Engineer: The target is bacterial 3-dehydroquinate dehydratase: MEEIHDALRGAAVPLGLDLAFFQSNHEGALIDRLHARDFDVAIVNAGGLTHTSIALRDALSAVQRPFIEVHLSDPARREPFRHVNYLADIALESIVGQGPRGYELALESIARRFGETHG

The starting antibody Fv, numbered sequentially along each chain, is: VH: EVQLVQSGAEVKKPGASVKVSCKASGYTSYNDLFHWVRQAPGQGLEWIGGIIPQVDYPKYRQKFQGRVTMTADTSTSTVYMELSSLRSEDTAVYYCAREELLTGSSGRIWAGLVWGQGTLVTVSS VL: DVQVTQSPSSLSASVGDRVTITCRSSQSNSNGIFSVYGSWYLHKPGKAPQLLIYEASNRASGVPDRFSGSGSGTDFTLTISSLQPEDFATYYCMQDLFWPWTFGQGTKVEIK

Analyst: All structures and binding outcomes here are computed predictions, not measurements.

Engineer: What happens with VH glutamate 99 to tyrosine plus VL aspartate 96 to tryptophan?

Analyst: Predicted binding is sharply reduced. VH Glu99 originally forms a salt bridge with target Arg113, and VL Asp96 grazes target Arg112. The variant has no reliable pose, but trading acids for bulky aromatics beside two arginines probably sacrifices charge pairing.

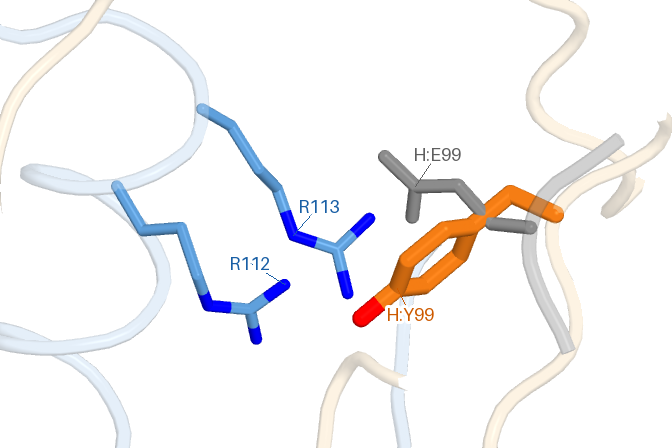
VH glutamate 99 to tyrosine beside target Arg112 and Arg113, with the old side chain gray, the new orange and the target blue. In every panel, a dashed line is a polar contact in that particular model; some don't hold up in repeat predictions, and the text doesn't count them.

Engineer: And VH leucine 33 to glycine with VH isoleucine 109 to proline?

Analyst: The modelled interaction gets weaker. VH Leu33 rests against target Arg113, while VH Ile109 touches target Glu93 and hydrogen-bonds through its backbone to target Arg112. The variant's placement is uncertain; glycine may remove packing, and proline may distort the loop.

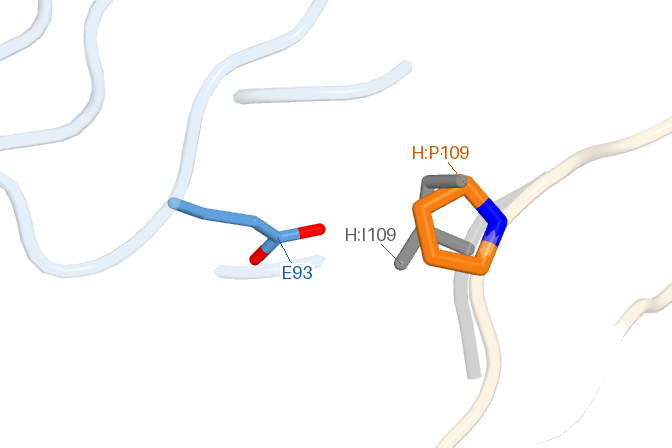
VH isoleucine 109 to proline, with target Glu93.

Engineer: What about VH valine 55 to serine and VL isoleucine 33 to histidine?

Analyst: That is a poorer predicted binder, with no dependable pose. VH Val55 meets target Gln64, and VL Ile33 meets target Ala11 and Glu108. More polar replacements may pack less well there.

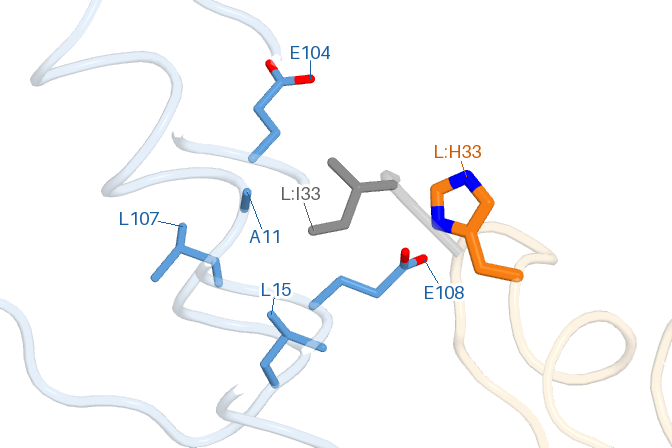
VL isoleucine 33 to histidine, overlaid on the earlier pose, near target Ala11 and Glu108.

Engineer: VH glycine 107 to leucine, together with VL aspartate 96 to tyrosine?

Analyst: Predicted binding is reduced. VH Gly107 only brushes target Gln98 and Leu105, as VL Asp96 does target Arg112. Added bulk or lost charge could be responsible, but the new geometry is unresolved.

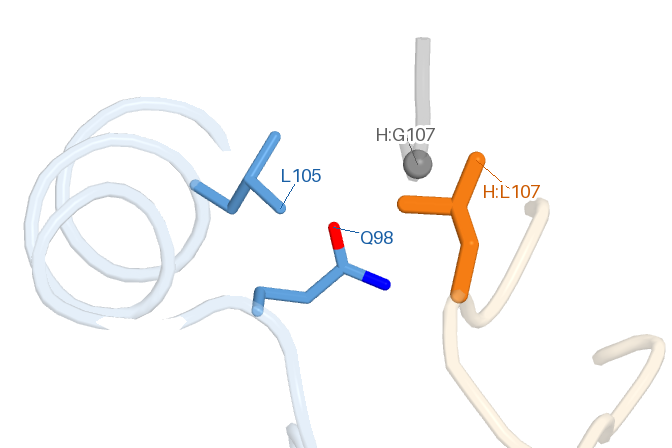
VH glycine 107 to leucine, overlaid on the earlier pose, with target Gln98 and Leu105.

Engineer: How does VH asparagine 31 to lysine fare?

Analyst: Predicted binding is essentially unchanged, so the start remains the running best. Lysine keeps the hydrogen bond to target Ala91's backbone and adds one to target Ala88's. Elsewhere, target Arg112 gains bonds with VL Asp96 but loses one with VH Ile109, so the changes may cancel.

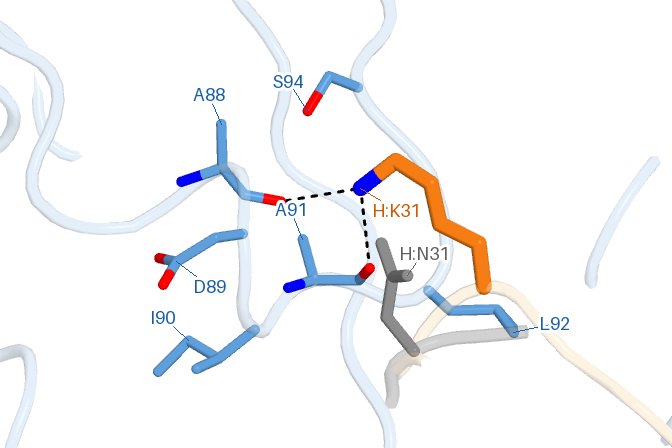
VH asparagine 31 to lysine, with target Ala88, Ala91 and Leu92.

Engineer: And VH glycine 107 to alanine plus VL leucine 97 to methionine?

Analyst: The modelled interaction holds level, and neither swap is kept. Methionine lies against target Arg112, which leucine only skims, while alanine finds no lasting contact. VL Phe34 leaves target Leu15, possibly offsetting the added packing.

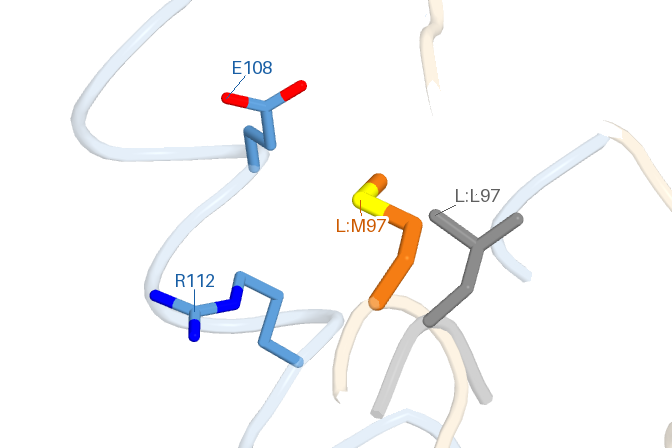
VL leucine 97 to methionine, with target Glu108 and Arg112.

Engineer: What of VH alanine 111 to leucine with VL proline 100 to alanine?

Analyst: It is a much poorer predicted binder, without a trustworthy pose. VH Ala111 sits just within reach of target Arg113, where leucine might crowd. VL Pro100 contacts target Thr117 and may also brace its own loop.

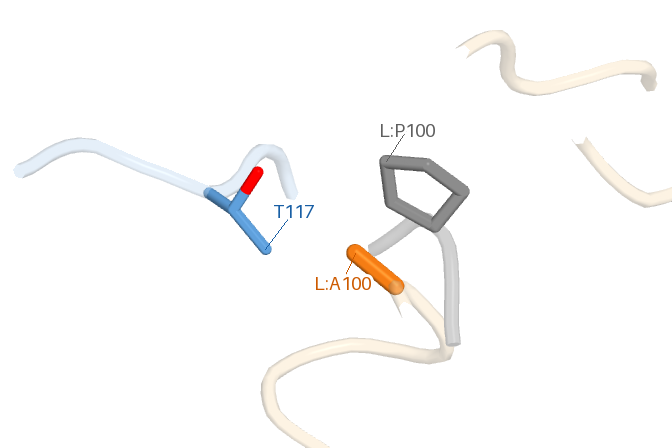
VL proline 100 to alanine, with target Thr117.

Engineer: VH glycine 104 to threonine alone?

Analyst: Predicted binding stays about the same, and the swap is dropped. Neither residue steadily touches the target. The pose moves, with VH Arg108 gaining a backbone bond to target Ser94 but losing its salt bridge to target Glu108.

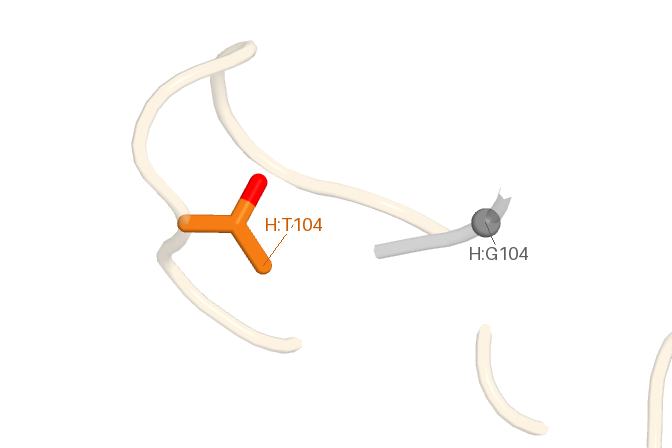
VH glycine 104 to threonine, with the old binder overlaid on the new pose and no target residue near enough to draw.

Engineer: How about VH isoleucine 52 to phenylalanine and VL tryptophan 101 to glutamine?

Analyst: The modelled interaction weakens. VH Ile52 nestles among target Pro66, Leu92 and Phe114, and VL Trp101 hydrogen-bonds to target Arg112's backbone. No clear pose emerges; phenylalanine may fit that patch badly, or glutamine may poorly replace the large ring.

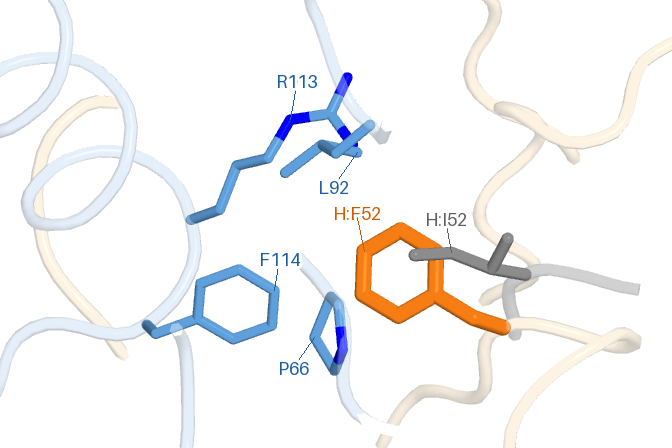
VH isoleucine 52 to phenylalanine, with target Pro66, Leu92 and Phe114.

Engineer: And VH serine 106 to lysine with VL tryptophan 99 to phenylalanine?

Analyst: Predicted binding is reduced. VH Ser106's backbone bonds to target Arg101, and VL Trp99 covers target Arg113, Gly115 and Thr117. Lysine might repel target Arg101, but the pose is uncertain and neither swap is isolated.

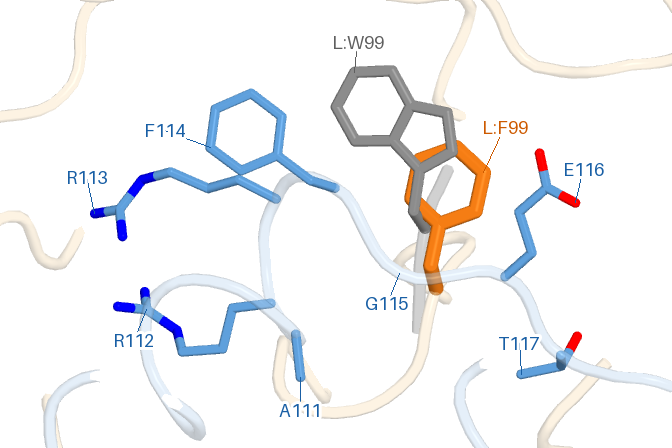
VL tryptophan 99 to phenylalanine, with target Arg113, Gly115 and Thr117.

Engineer: What does VH asparagine 31 to methionine do?

Analyst: It leaves predicted binding roughly unchanged, so the start still stands. In a shifted pose, methionine leans on target Ala91 and Leu92 without asparagine's hydrogen bond. This position seems to tolerate varied chemistry.

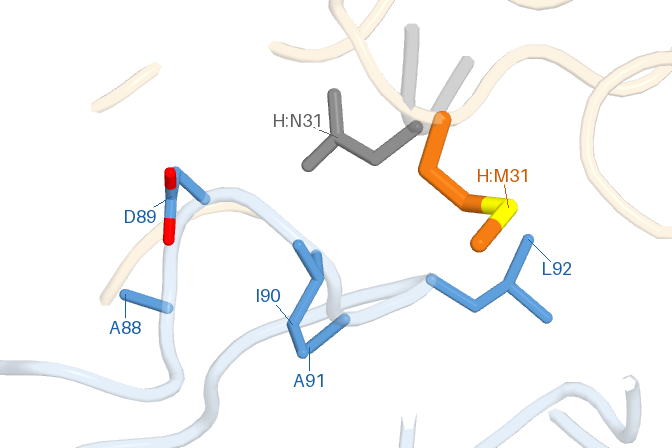
VH asparagine 31 to methionine, with target Ala91 and Leu92.

Engineer: And VL tryptophan 99 to leucine?

Analyst: Predicted binding is improved, making this the running best. Tryptophan's packing gives way to a backbone hydrogen bond with target His118. The pose shifts, and VH Ser106 and VH Arg108 pair backbones with target Val96 and Ser94. The smaller side chain may let CDR-H3 settle along that strand, although the same pairing brings no gain in the VH Thr104 variant.

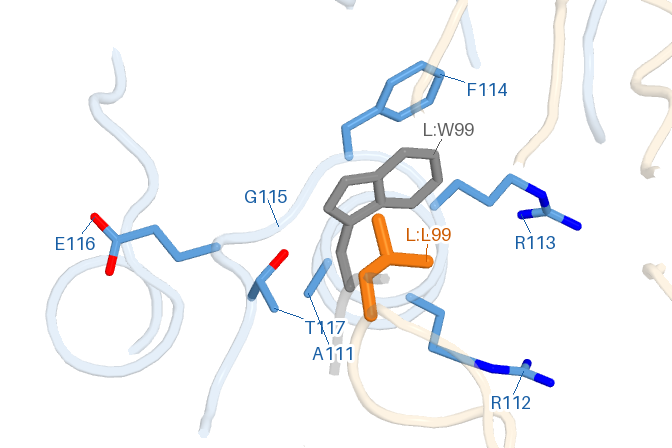
VL tryptophan 99 to leucine, with target Arg113, Gly115 and Thr117.

Engineer: From there, VH leucine 33 to phenylalanine plus VH glutamate 100 to asparagine?

Analyst: The modelled interaction gets stronger, and both swaps carry forward. Phenylalanine keeps leucine's contact with target Arg113, and an aromatic face may suit arginine's flat, charged tip better. Neither residue at VH 100 holds a target contact, so any contribution there is probably indirect.

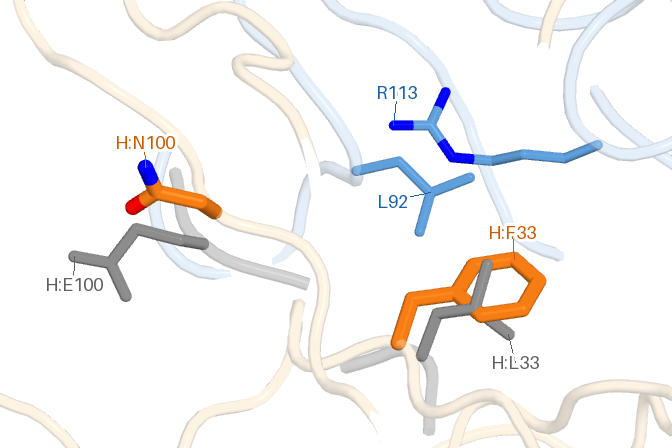
VH leucine 33 to phenylalanine and VH glutamate 100 to asparagine, with target Leu92 and Arg113.

Engineer: What about VL phenylalanine 34 to arginine with VL leucine 99 to glutamine?

Analyst: Predicted binding is about level, so the running best stays. Arginine trades hydrophobic contacts with target Leu15, Leu107 and Ala111 for one with target Leu105 and a salt bridge to target Glu108, but approaches the like-charged target Arg112. Glutamine bonds to the backbone of target Arg112 and Arg113. Gains and losses apparently balance.

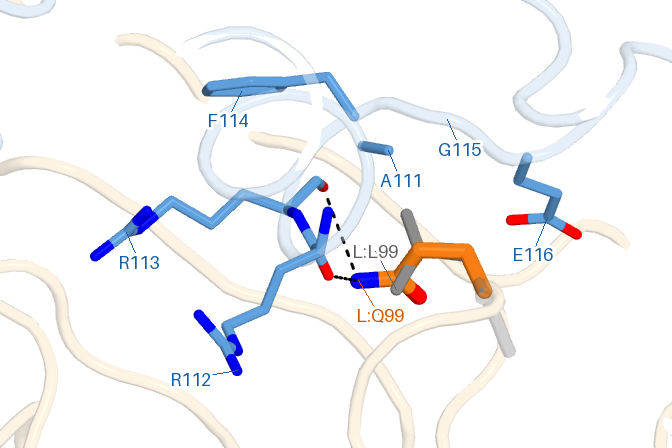
VL leucine 99 to glutamine, with target Arg112, Arg113 and Gly115.

Engineer: And VL glycine 32 to leucine plus VL phenylalanine 98 to valine?

Analyst: This is a far better predicted binder and becomes the running best. Leucine reaches target Pro14, where glycine has no steady contact. Valine gives up target Leu15 and lies along target Gly115, Glu116 and Thr117. A new hydrophobic contact and a closer fit to that loop could both contribute.

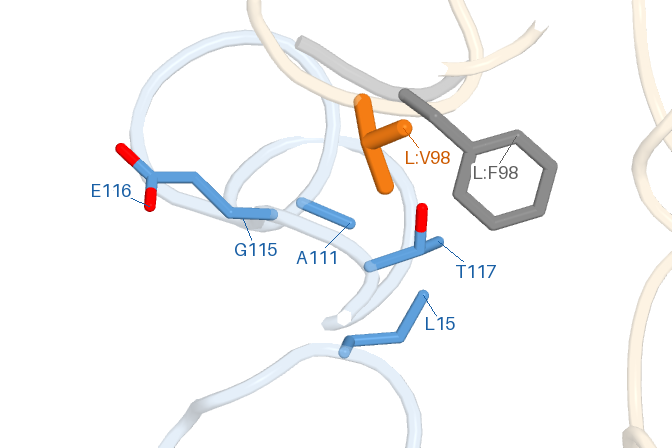
VL phenylalanine 98 to valine, with target Leu15, Gly115, Glu116 and Thr117.

Engineer: VH phenylalanine 33 to tryptophan with VH tryptophan 110 to glutamate?

Analyst: Predicted binding is greatly reduced. VH Trp33 still meets target Arg113, but VH Glu110 loses tryptophan's contact with target Arg112, and the pose moves. Lost aromatic packing, or the bigger ring at VH 33, may explain it.

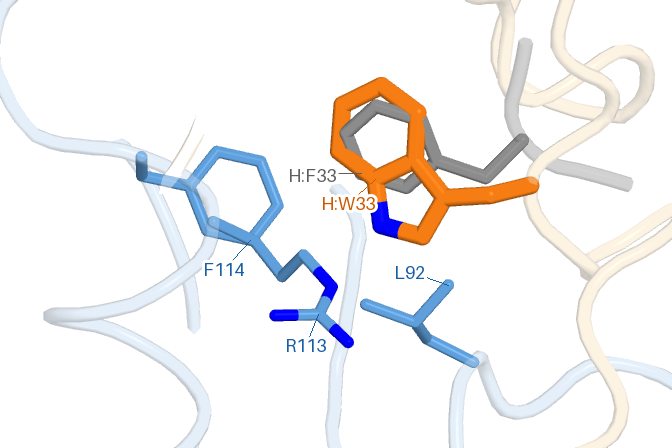
VH phenylalanine 33 to tryptophan, with target Leu92, Arg113 and Phe114.

Engineer: How about VL isoleucine 33 to leucine and VL valine 98 to proline?

Analyst: The modelled interaction gets much weaker. Leucine retains target Ala11 but loses target Glu104, while proline exchanges target Gly115 for target Leu15. These modest changes hardly explain the drop, though proline might strain the loop.

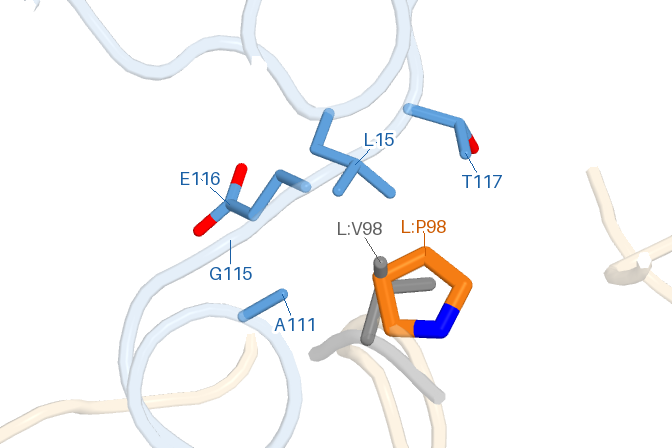
VL valine 98 to proline, with target Leu15, Gly115 and Thr117.

Engineer: Which design is best overall?

Analyst: It combines VH leucine 33 to phenylalanine, VH glutamate 100 to asparagine, VL glycine 32 to leucine, VL phenylalanine 98 to valine and VL tryptophan 99 to leucine. Its interface is confidently modelled, and predicted binding is far better than at the start.

Its sequence is: VH: EVQLVQSGAEVKKPGASVKVSCKASGYTSYNDFFHWVRQAPGQGLEWIGGIIPQVDYPKYRQKFQGRVTMTADTSTSTVYMELSSLRSEDTAVYYCARENLLTGSSGRIWAGLVWGQGTLVTVSS VL: DVQVTQSPSSLSASVGDRVTITCRSSQSNSNLIFSVYGSWYLHKPGKAPQLLIYEASNRASGVPDRFSGSGSGTDFTLTISSLQPEDFATYYCMQDLVLPWTFGQGTKVEIK

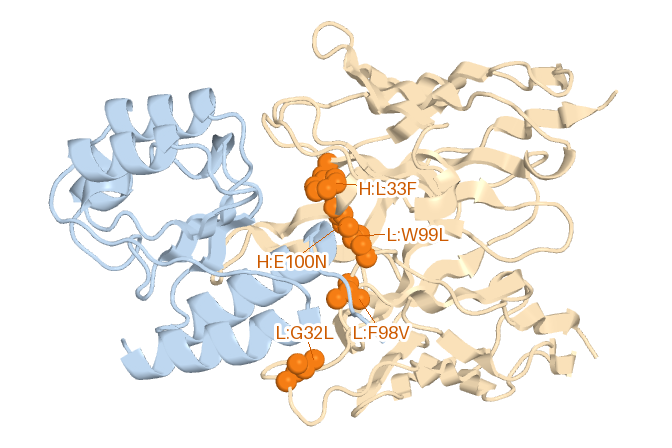
The final complex, with the target pale blue, the binder pale orange and the changed side chains as orange spheres.

Engineer: So what does this target want from a binder?

Analyst: The predictions favor surrounding target Arg112 and Arg113 with acids and aromatic rings. VH Glu99 and VH Phe33 meet target Arg113, while VL Asp96, VL Glu55, VL Trp101 and VH Trp110 meet target Arg112. Around that core, they favor aliphatic side chains: VL Leu32 on target Pro14, VL Ile33 on target Ala11, VH Ile52 and VH Val55 on target Pro66, and VL Val98 and VL Leu99 near target Gly115. CDR-H3 adds backbone pairing with target Ser94 and Val96, while VH 31 appears permissive.

They disfavor replacing the acids at VH 99 and VL 96 with aromatics, stripping packing from the two arginines, and putting proline at VH 109 or VL 98. Those warnings come from paired swaps, so the blame on any single position remains an inference.